# A Nanobody on a Helical Face of Ribosomal Protein uL29

## The chemical problem

The target is the bacterial large ribosomal subunit protein uL29. The site is mostly helix, and its chemistry is mixed. Leu27, Leu34, Tyr35, Met39 and Val43 offer greasy surface, while Lys32, Lys40, Arg56 and Lys63 bring positive charge close by. A binder has to cover the first group without leaving its own polar groups stranded or crowding the second with like charge.

Structures and outcomes here are computed predictions; no binding has been measured.

Target sequence: MKEIKDLNLKELKKLNDLDEKALKAELSTSAKNLYVLSMKKEVGELKQTHLIKALRRYIAQVKTVANSKGLNIG

The binder is a nanobody, numbered sequentially along the chain.

Starting binder sequence: QVQLQESGGGLVQTGGSLRLSCKASGRTSSIFAMSWSRQAPGKQREFVASILRTGGGPYYSGSVKGRFTVSRDNAKETVYLQMNDLKPEDSAVYYCAAVEGSRFVGGERGADYWGRGTQVTVSS

This is the structural model for those sequences.
């Protein structure tokens, strides 16, 4: 995972079309990716630290979309 | 909820070896990764090693790389830390921690669940 495109982040328009199950999957996948990037940073193996910020922003966006639909995904 | 129980700590001489275990119980299917940290008196807790439930990683701090090996047994819901070539500076309380896949956001705490710790003392 070396560039933002490798994270396979969905656009807001696409996120708004997702149901509860799909939003939970996006949150779970993104949180797992964030853990891996965080561990790489911890051990000095992450050069592209902007990926962590991008992923945190995406996680927040997924949660915001869920809240707008009245869903509690995490 | 998840409970973590460390075991295997003790007193060992410099150059010796010790194997720590951390058994997870409760809703363990939600665990994505387990890790080891340590804290010596008067010092901040520091990262030691981490391993994904899938076996991915593992990740090691520079101070233990090459000497410590983290491994997992998912059937037993247990993570191990094999510590070889122990040094007095490895003396600490060793903590096991676990992260749920859907709740990780990073930050100071670093993990969702923590064990009570096991003391490792390395004598000269």
């Amino acid at each position: 995972m070396k560039e933002i495109k490798d994270l396979n982040l969905k656009e807001l328009k696409k996120l708004n079309d997702l149901d509860e199950k799909a939003l939970k999957a996006e949150l779970s996948t993104s949180a797992k990716n964030l853990y891996v990037l965080s561990m790489k940073k911890e051990v000095g193996e992450l050069k592209q630290t902007h990926l962590i910020k991008a992923l945190r922003r995406y996680i927040a966006q997924v949660k915001t979309v869920a809240n707008s639909k009245g869903l509690n995904i995490g | 909820q998840v409970q973590l129980q460390e075991s295997g700590g003790g007193l060992v001489q410099t150059g010796g070896s010790l194997r720590l275990s951390c058994k997870a119980s409760g809703r363990t299917s939600s665990i994505f990764a387990m890790s080891w940290s340590r804290q010596a008196p008067g010092k901040q807790r520091e990262f030691v090693a981490s391993i994904l439930r899938t076996g991915g990683g593992p990740y090691y701090s520079g101070s233990v790389k090459g000497r410590f090996t983290v491994s997992r047994d998912n059937a037993k819901e247990t993570v191990y830390l094999q510590m070889n070539d122990l040094k007095p500076e490895d003396s600490a309380v060793y903590y096991c921690a676990a992260v749920e896949g859907s709740r990780f956001v990073g930050g100071e705490r670093g993990a969702d669940y923590w064990g009570r710790g096991t003391q490792v003392t390395v004598s000269s």

In the starting model, CDR3 residue Phe104 packs against target Leu34, Tyr35 and Ser38. From CDR1 and CDR2, Phe32, Ala33 and Leu52 also reach Tyr35, and Ser50 hydrogen-bonds to it. Tyr59 covers Met39 and Val43. This design is the first parent.

## CDR2 and CDR3 around Tyr35

Trial 1 combines tyrosine 59 to asparagine, phenylalanine 104 to methionine and glycine 106 to serine. Probably, this set leaves the binder binding the target much less tightly, and the parent stays. The model no longer settles on a dependable placement, so there are no new contacts to read. Two aromatic side chains are gone, from Met39 and Val43 and from the Leu34–Tyr35 surface; that loss may matter, though the trial cannot divide the blame.

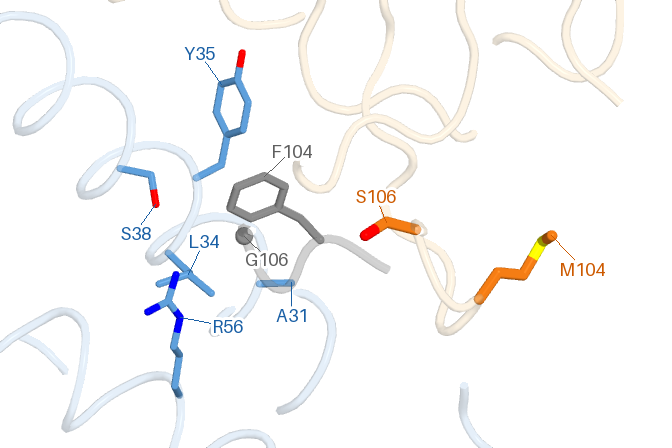
Phenylalanine 104 to methionine and glycine 106 to serine, laid onto the earlier design's pose near target Leu34, Tyr35 and Arg56, with old side chains gray, new ones orange and target residues blue. Dashes in these pictures mark polar contacts in a single prediction; the discussion ignores those that don't recur across predictions.

Trial 2: phenylalanine 32 to serine, serine 50 to tyrosine, glycine 107 to asparagine, and binding to the target. Predicted direction: sharply downward. The parent is kept. Its Phe32 packs on target Lys32 and Tyr35, and its small Ser50 hydrogen-bonds to Tyr35 while touching Met39. The variant has no reliable pose. A likely difficulty is size, since tyrosine is far bulkier than the serine it replaces.

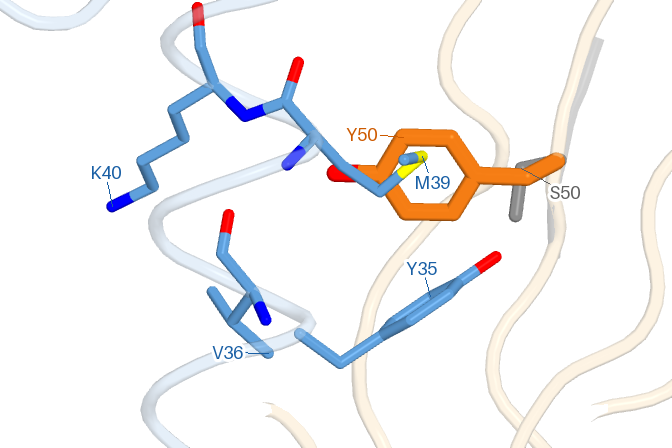
Serine 50 to tyrosine, laid onto the earlier design's pose beside target Tyr35, Val36, Met39 and Lys40.

Trial 3 puts leucine 52 to threonine, glycine 101 to arginine and valine 105 to proline on the target: a probable, large impairment. The parent remains in place. Leu52 had packed on Tyr35, Gly101 had lain near target Lys32, and the backbone of Val105 had hydrogen-bonded to Arg56. No trustworthy arrangement replaces these contacts. Proline lacks the backbone N–H of other residues and is rigid, which may disturb the loop; arginine also adds positive charge near a lysine.

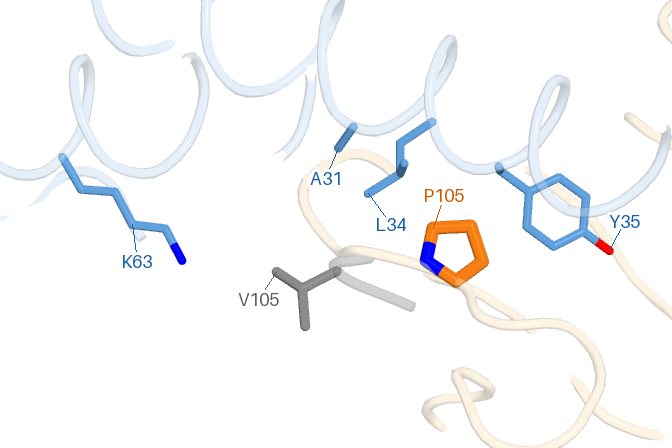
Valine 105 to proline, laid onto the earlier design's pose near target Ala31, Leu34, Tyr35 and Lys63.

With leucine 52 to valine, serine 102 to methionine and phenylalanine 104 to asparagine in place, trial 4 is predicted to engage the target worse than the parent does, by a plain margin. The parent is retained. Val52 still packs on Tyr35, Met102 moves from Ser28 to Lys24, and binder Glu108 gains a salt bridge with Arg56. Asn104, however, holds no steady contact where Phe104 had covered Leu34, Tyr35 and Ser38. A polar amide is probably a poor stand-in for an aromatic ring on that surface.

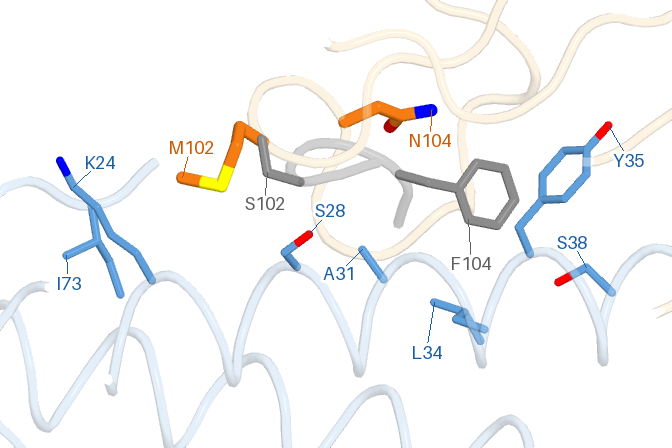
Serine 102 to methionine and phenylalanine 104 to asparagine, near target Lys24, Ser28, Leu34 and Tyr35.

In silico, the affinity of the trial 5 variant, with phenylalanine 32 to asparagine, serine 102 to valine and phenylalanine 104 to valine, declines steeply relative to the parent, which carries on. The model gives no dependable pose. Both phenylalanines had packed on Tyr35, and their replacements are smaller, one of them polar as well. Reduced greasy coverage is a reasonable inference, but the share of each substitution is unknown.

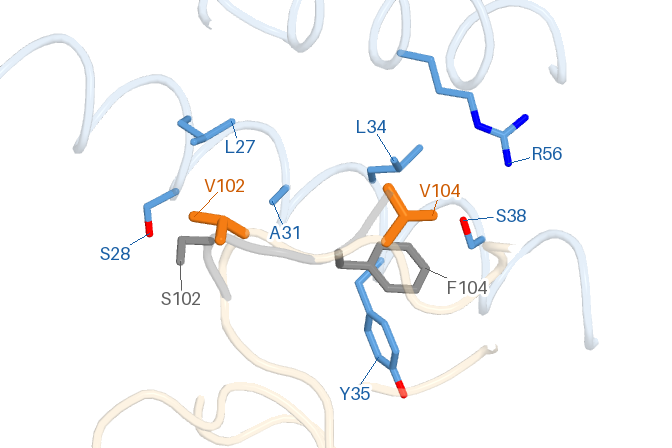
Serine 102 to valine and phenylalanine 104 to valine, laid onto the earlier design's pose near target Ser28, Leu34, Tyr35 and Ser38.

## Position 59, position 101 and the two ends of the site

Trial 6 brings tyrosine 59 to isoleucine, valine 99 to methionine and glycine 101 to phenylalanine. Probably, these leave the binder binding the target more tightly, by a plain margin, and the variant becomes the new parent. Ile59 keeps Met39 and Val43 and adds Lys40. Met99 stays on Tyr35. Phe101 now packs on Leu27, Ser28 and Ala31, where glycine had no side chain to offer. That added greasy surface probably helps, although the three changes are not separated.

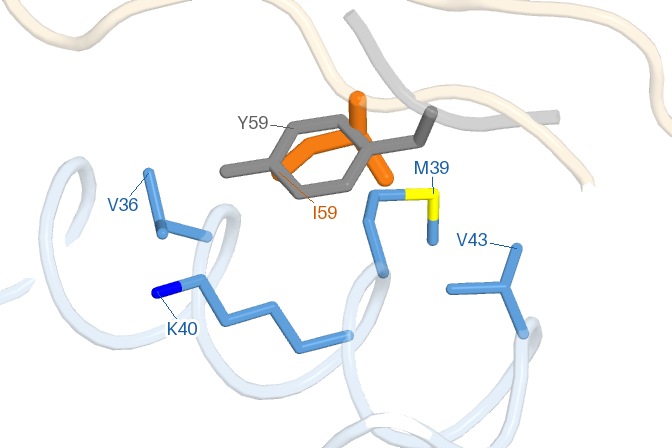
Tyrosine 59 to isoleucine, beside target Val36, Met39, Lys40 and Val43.

Trial 7: phenylalanine 104 to arginine, valine 105 to threonine, arginine 109 to methionine, and binding to the target. Predicted direction: strongly downward, so the trial 6 design remains the parent. Arg104 loses Phe104's contacts with Ala31, Leu34 and Tyr35. Thr105 keeps a hydrogen bond to Lys63 but leaves Leu27. Met109 removes a positive charge near Arg56 and packs on Ser38 and Met39, yet the set still falls. A charged side chain is probably ill-suited to the greasy patch under position 104.

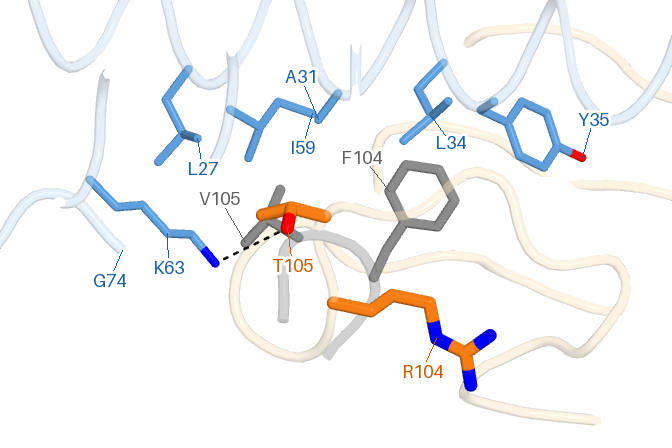
Phenylalanine 104 to arginine and valine 105 to threonine, near target Leu27, Leu34, Tyr35 and Lys63.

Phenylalanine 32 to leucine, leucine 52 to methionine and phenylalanine 104 to asparagine on the target, in trial 8: a probable impairment, and a large one. The parent is unchanged. Leu32 still packs on Lys32 and Tyr35, though it loses Ala31, and Met52 keeps both of Leu52's partners. Asn104 again has no steady contact, the clearest local loss and one that fits its polarity.

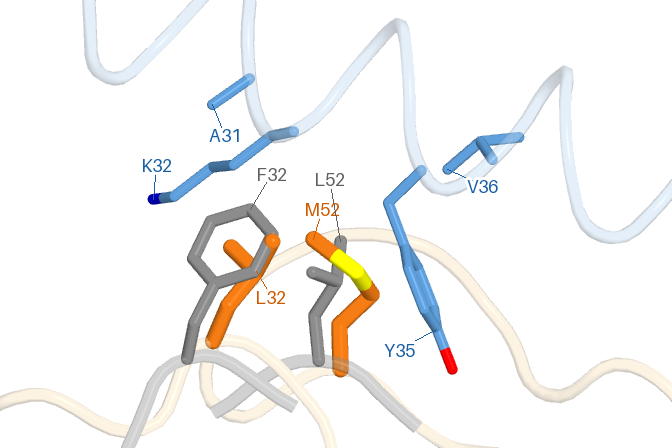
Phenylalanine 32 to leucine and leucine 52 to methionine, beside target Ala31, Lys32, Tyr35 and Val36.

With threonine 54 to methionine, phenylalanine 101 to tryptophan and phenylalanine 104 to glutamate in place, trial 9 is expected to engage the target far worse than the parent, which is kept. Met54 cannot replace Thr54's hydrogen bond to Lys32. Trp101 holds Leu27 and Ser28 but loses Ala31. Glu104 gives up the greasy patch for a faint touch on Lys63; even with opposite charges nearby, this probably does not repay the lost packing.

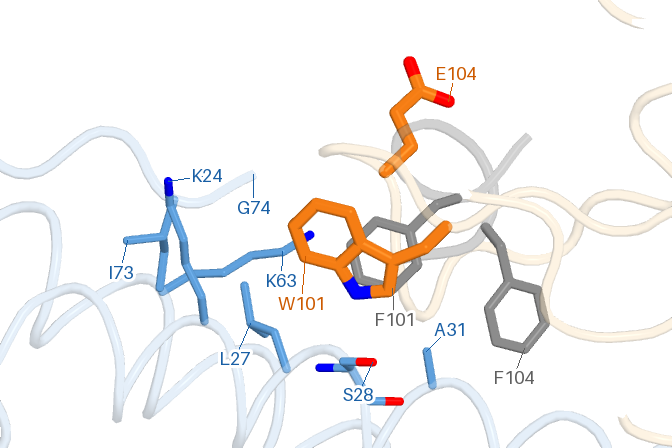
Phenylalanine 101 to tryptophan and phenylalanine 104 to glutamate, near target Leu27, Ser28, Ala31 and Lys63.

In silico, the trial 10 variant, carrying leucine 52 to tyrosine, threonine 54 to glutamate and valine 105 to phenylalanine, drops far below the parent in affinity, and the parent stays. Leu52 had packed on Lys32 and Tyr35, Thr54 had hydrogen-bonded to Lys32, and Val105 had packed on Leu27 with a backbone hydrogen bond to Lys63. No reliable pose survives. Two much larger aromatics may be hard to fit, but the model does not show which change is to blame.

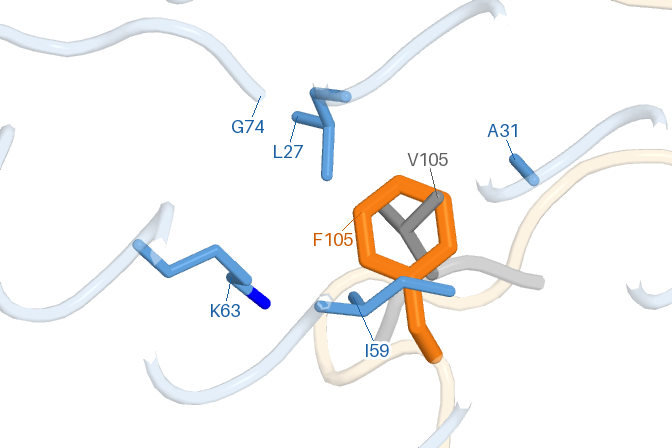
Valine 105 to phenylalanine, near target Leu27, Ala31, Ile59 and Lys63.

## CDR1 and CDR2 with the Leu27 end

Trial 11 holds alanine 33 to valine, threonine 54 to tyrosine and phenylalanine 101 to isoleucine. Probably, they leave the binder binding the target much less tightly, and the parent is not replaced. Val33 still meets Tyr35, and the backbones of Ser50 and Gly57 even gain hydrogen bonds to it. Against that, Tyr54 loses the Lys32 bond, and Ile101 keeps only Ala31 of Phe101's partners. The smaller side chain at 101 may cover too little.

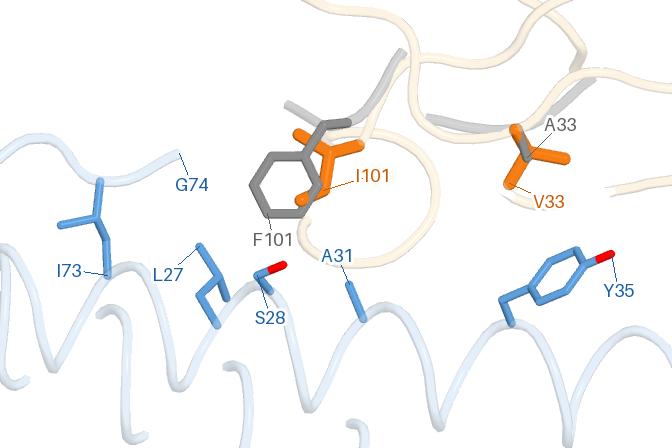
Alanine 33 to valine and phenylalanine 101 to isoleucine, near target Leu27, Ser28, Ala31 and Tyr35.

Trial 12: isoleucine 59 to tyrosine, serine 102 to phenylalanine, valine 105 to tyrosine, and binding to the target. Predicted direction: downward, by a plain margin. The parent continues. Tyr59 keeps Met39 but loses Lys40 and Val43. Phe102 finds Lys24, and Tyr105 packs on Lys63 without Val105's hold on Leu27. Phe101, itself unchanged, also loses Leu27 and Ala31. The new aromatics probably gain less than the displaced greasy contacts were worth.

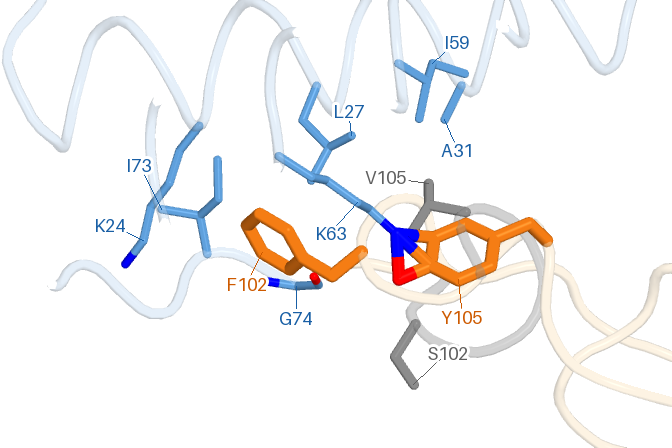
Serine 102 to phenylalanine and valine 105 to tyrosine, near target Lys24, Leu27, Ala31 and Lys63.

Threonine 54 to isoleucine, isoleucine 59 to tyrosine and methionine 99 to glycine on the target, in trial 13: a probable impairment, again large. The parent holds. No dependable pose emerges. Ile54 cannot make a side-chain hydrogen bond to Lys32 as Thr54 did, and Gly99 has no side chain to cover Tyr35. Either loss could contribute.

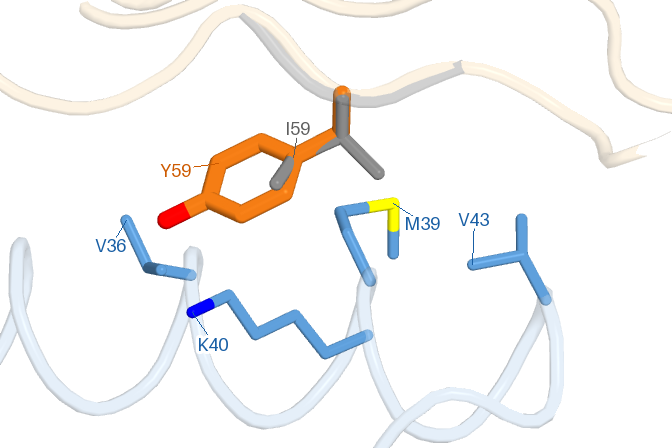
Isoleucine 59 to tyrosine, laid onto the earlier design's pose beside target Val36, Met39, Lys40 and Val43.

With phenylalanine 32 to aspartate, alanine 33 to tyrosine and phenylalanine 104 to tyrosine in place, trial 14 is predicted to engage the target far worse than the parent, which is retained. The pose is lost. Tyr104 differs from phenylalanine only by a hydroxyl, whereas Asp32 swaps a greasy ring for a charge where Ala31 and Tyr35 had been covered. The latter looks the harsher change, but nothing isolates it.

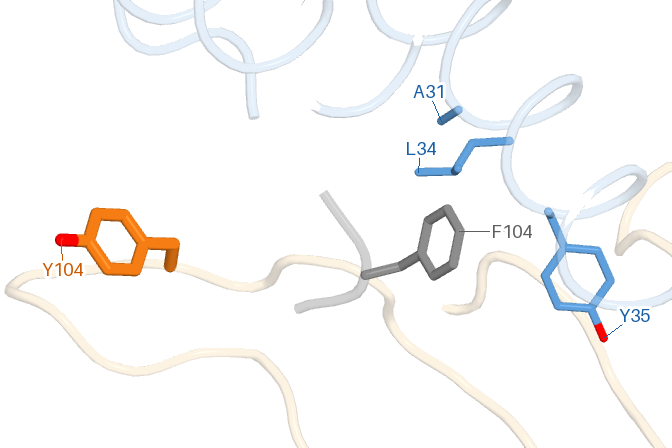
Phenylalanine 104 to tyrosine, laid onto the earlier design's pose near target Ala31, Leu34 and Tyr35.

In silico, the trial 15 variant, with isoleucine 59 to arginine, phenylalanine 101 to tyrosine and phenylalanine 104 to threonine, falls far behind the parent in affinity. The parent is kept. Ile59 had packed on Met39, Lys40 and Val43, so arginine brings positive charge beside a lysine, a plausible source of trouble. Without a reliable pose, the effect of Tyr101 cannot be read here.

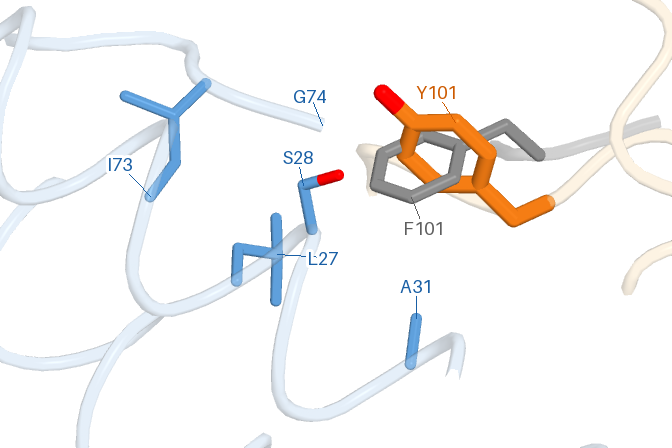
Phenylalanine 101 to tyrosine, laid onto the earlier design's pose near target Leu27, Ser28, Ala31 and Gly74.

Trial 16 joins leucine 52 to methionine, phenylalanine 101 to leucine and phenylalanine 104 to isoleucine. Probably, the result binds the target much less tightly, and the parent remains. Yet Ile104 keeps all of Phe104's partners, Leu101 loses only Leu27, and Met52 trades Lys32 for Val36. These contacts do not account for so large a fall.

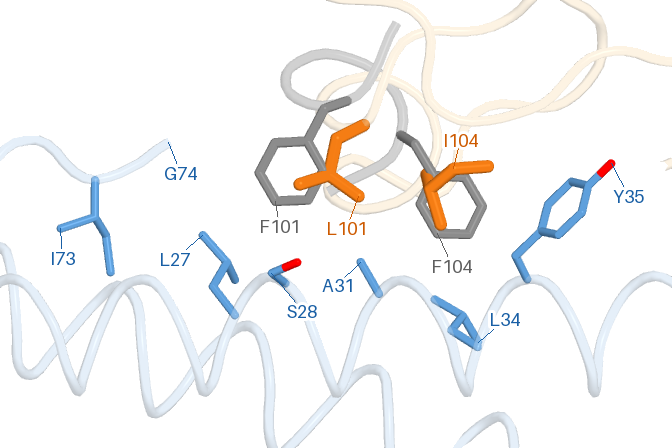
Phenylalanine 101 to leucine and phenylalanine 104 to isoleucine, near target Leu27, Ala31, Leu34 and Tyr35.

## CDR1 and CDR3 across the helix

Trial 17: phenylalanine 32 to isoleucine, alanine 33 to tryptophan, phenylalanine 101 to tyrosine, and binding to the target. Predicted direction: upward, by a plain margin, and this variant becomes the parent. Ile32 keeps only Ala31, but Trp33 covers Met39 as well as Tyr35. Tyr101 retains Phe101's packing and adds a side-chain hydrogen bond to the backbone of Ser28. The backbones of Ser50 and Ile51 also gain hydrogen bonds to Tyr35. Broader aromatic cover plus new polar contacts is a likely reason, with credit shared.

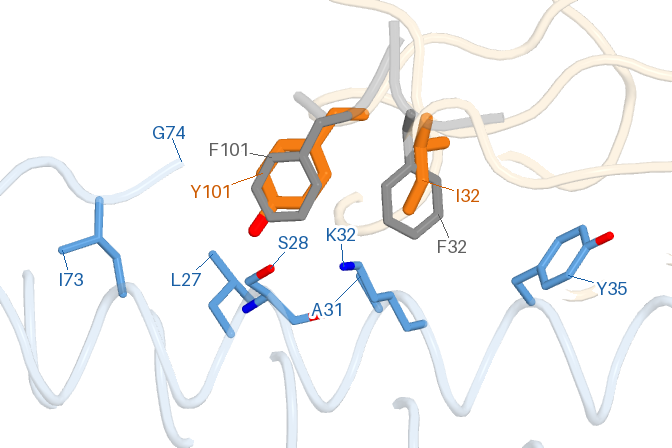
Phenylalanine 32 to isoleucine and phenylalanine 101 to tyrosine, near target Leu27, Ser28, Ala31 and Tyr35.

Tyrosine 101 to phenylalanine, phenylalanine 104 to aspartate and valine 105 to leucine on the target, in trial 18: a probable impairment, and a large one. The trial 17 design stays the parent. The whole pose shifts. Phe101 moves to Ile59 of the target, Asp104 and Leu105 hold no steady contacts, and binder Lys65 loses its salt bridge with Glu45. A negative charge in place of Phe104 probably weakens the greasy packing.

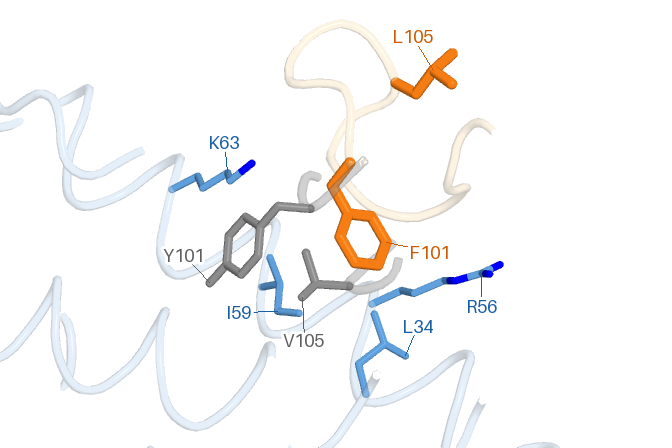
Tyrosine 101 to phenylalanine and valine 105 to leucine, with the old binder laid onto the new pose, near target Leu34, Arg56, Ile59 and Lys63.

With leucine 52 to phenylalanine, tyrosine 101 to phenylalanine and phenylalanine 104 to asparagine in place, trial 19 is modelled as engaging the target far worse than the parent, which is carried forward. No dependable pose remains. Phe101 cannot make Tyr101's hydrogen bond to Ser28, and Asn104 replaces a greasy ring with a polar group; either may contribute.

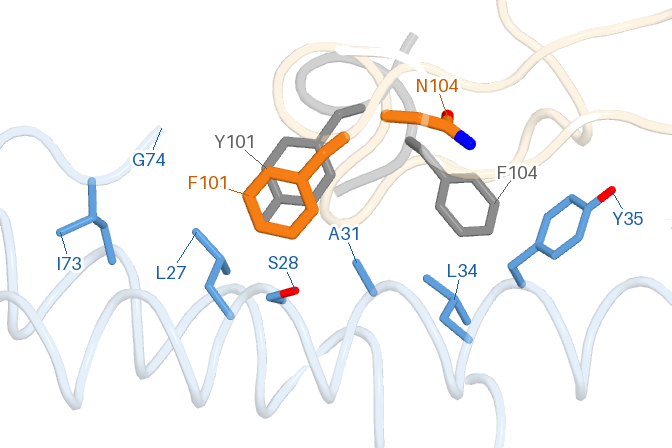
Tyrosine 101 to phenylalanine and phenylalanine 104 to asparagine, near target Leu27, Ser28, Leu34 and Tyr35.

The best design overall is the trial 17 variant, predicted to bind far better than the starting binder.

Final binder sequence: QVQLQESGGGLVQTGGSLRLSCKASGRTSSIIWMSWSRQAPGKQREFVASILRTGGGPIYSGSVKGRFTVSRDNAKETVYLQMNDLKPEDSAVYYCAAMEYSRFVGGERGADYWGRGTQVTVSS

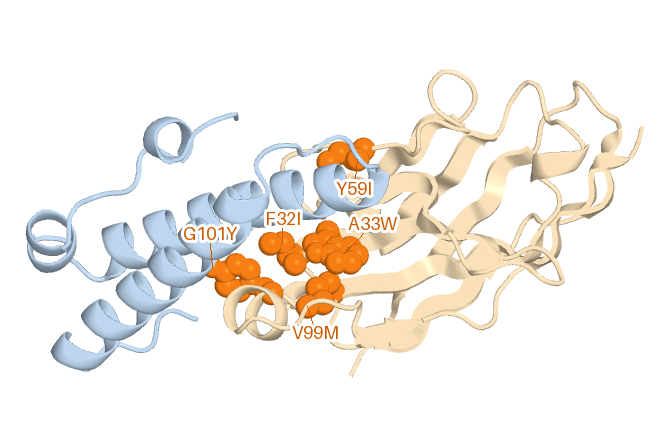
The whole final complex, with the target pale blue, the binder pale orange and the side chains that differ from the start shown as orange spheres.

## What this target wants from a binder

The predictions favor a greasy binder surface centered on target Tyr35, reinforced by a few well-placed hydrogen bonds. At position 104, they favor keeping phenylalanine over Leu34 and Tyr35. Every trial that replaces it does worse, always in company; asparagine, arginine and aspartate lose steady contact there, while isoleucine keeps the contacts and still sits in a losing set.

Position 101 favors a large aromatic that reaches Leu27, Ser28 and Ala31. Phenylalanine and then tyrosine arrive in the improving sets, and tyrosine adds a hydrogen bond, though both also appear in losing combinations. Position 59 favors isoleucine against Met39 and Val43, with asparagine, arginine and a return to tyrosine all found in weaker sets. Tryptophan at 33, beside isoleucine at 32, suits Tyr35 and Met39 in the best model.

Smaller roles matter too. Ser50 and its neighbors offer hydrogen bonds to Tyr35, Leu52 packs on Lys32 and Tyr35, Val105 covers Leu27 and Ala31, and Lys65 pairs with Glu45. No replacement tried at 50, 52 or 105 appears in an improved design, but none was tested alone.

What to avoid is polar or charged side chains over the Leu34–Tyr35 patch, and added positive charge near the target's lysines. Restored contacts are no guarantee either: some variants keep most of theirs and are still predicted to bind much less well.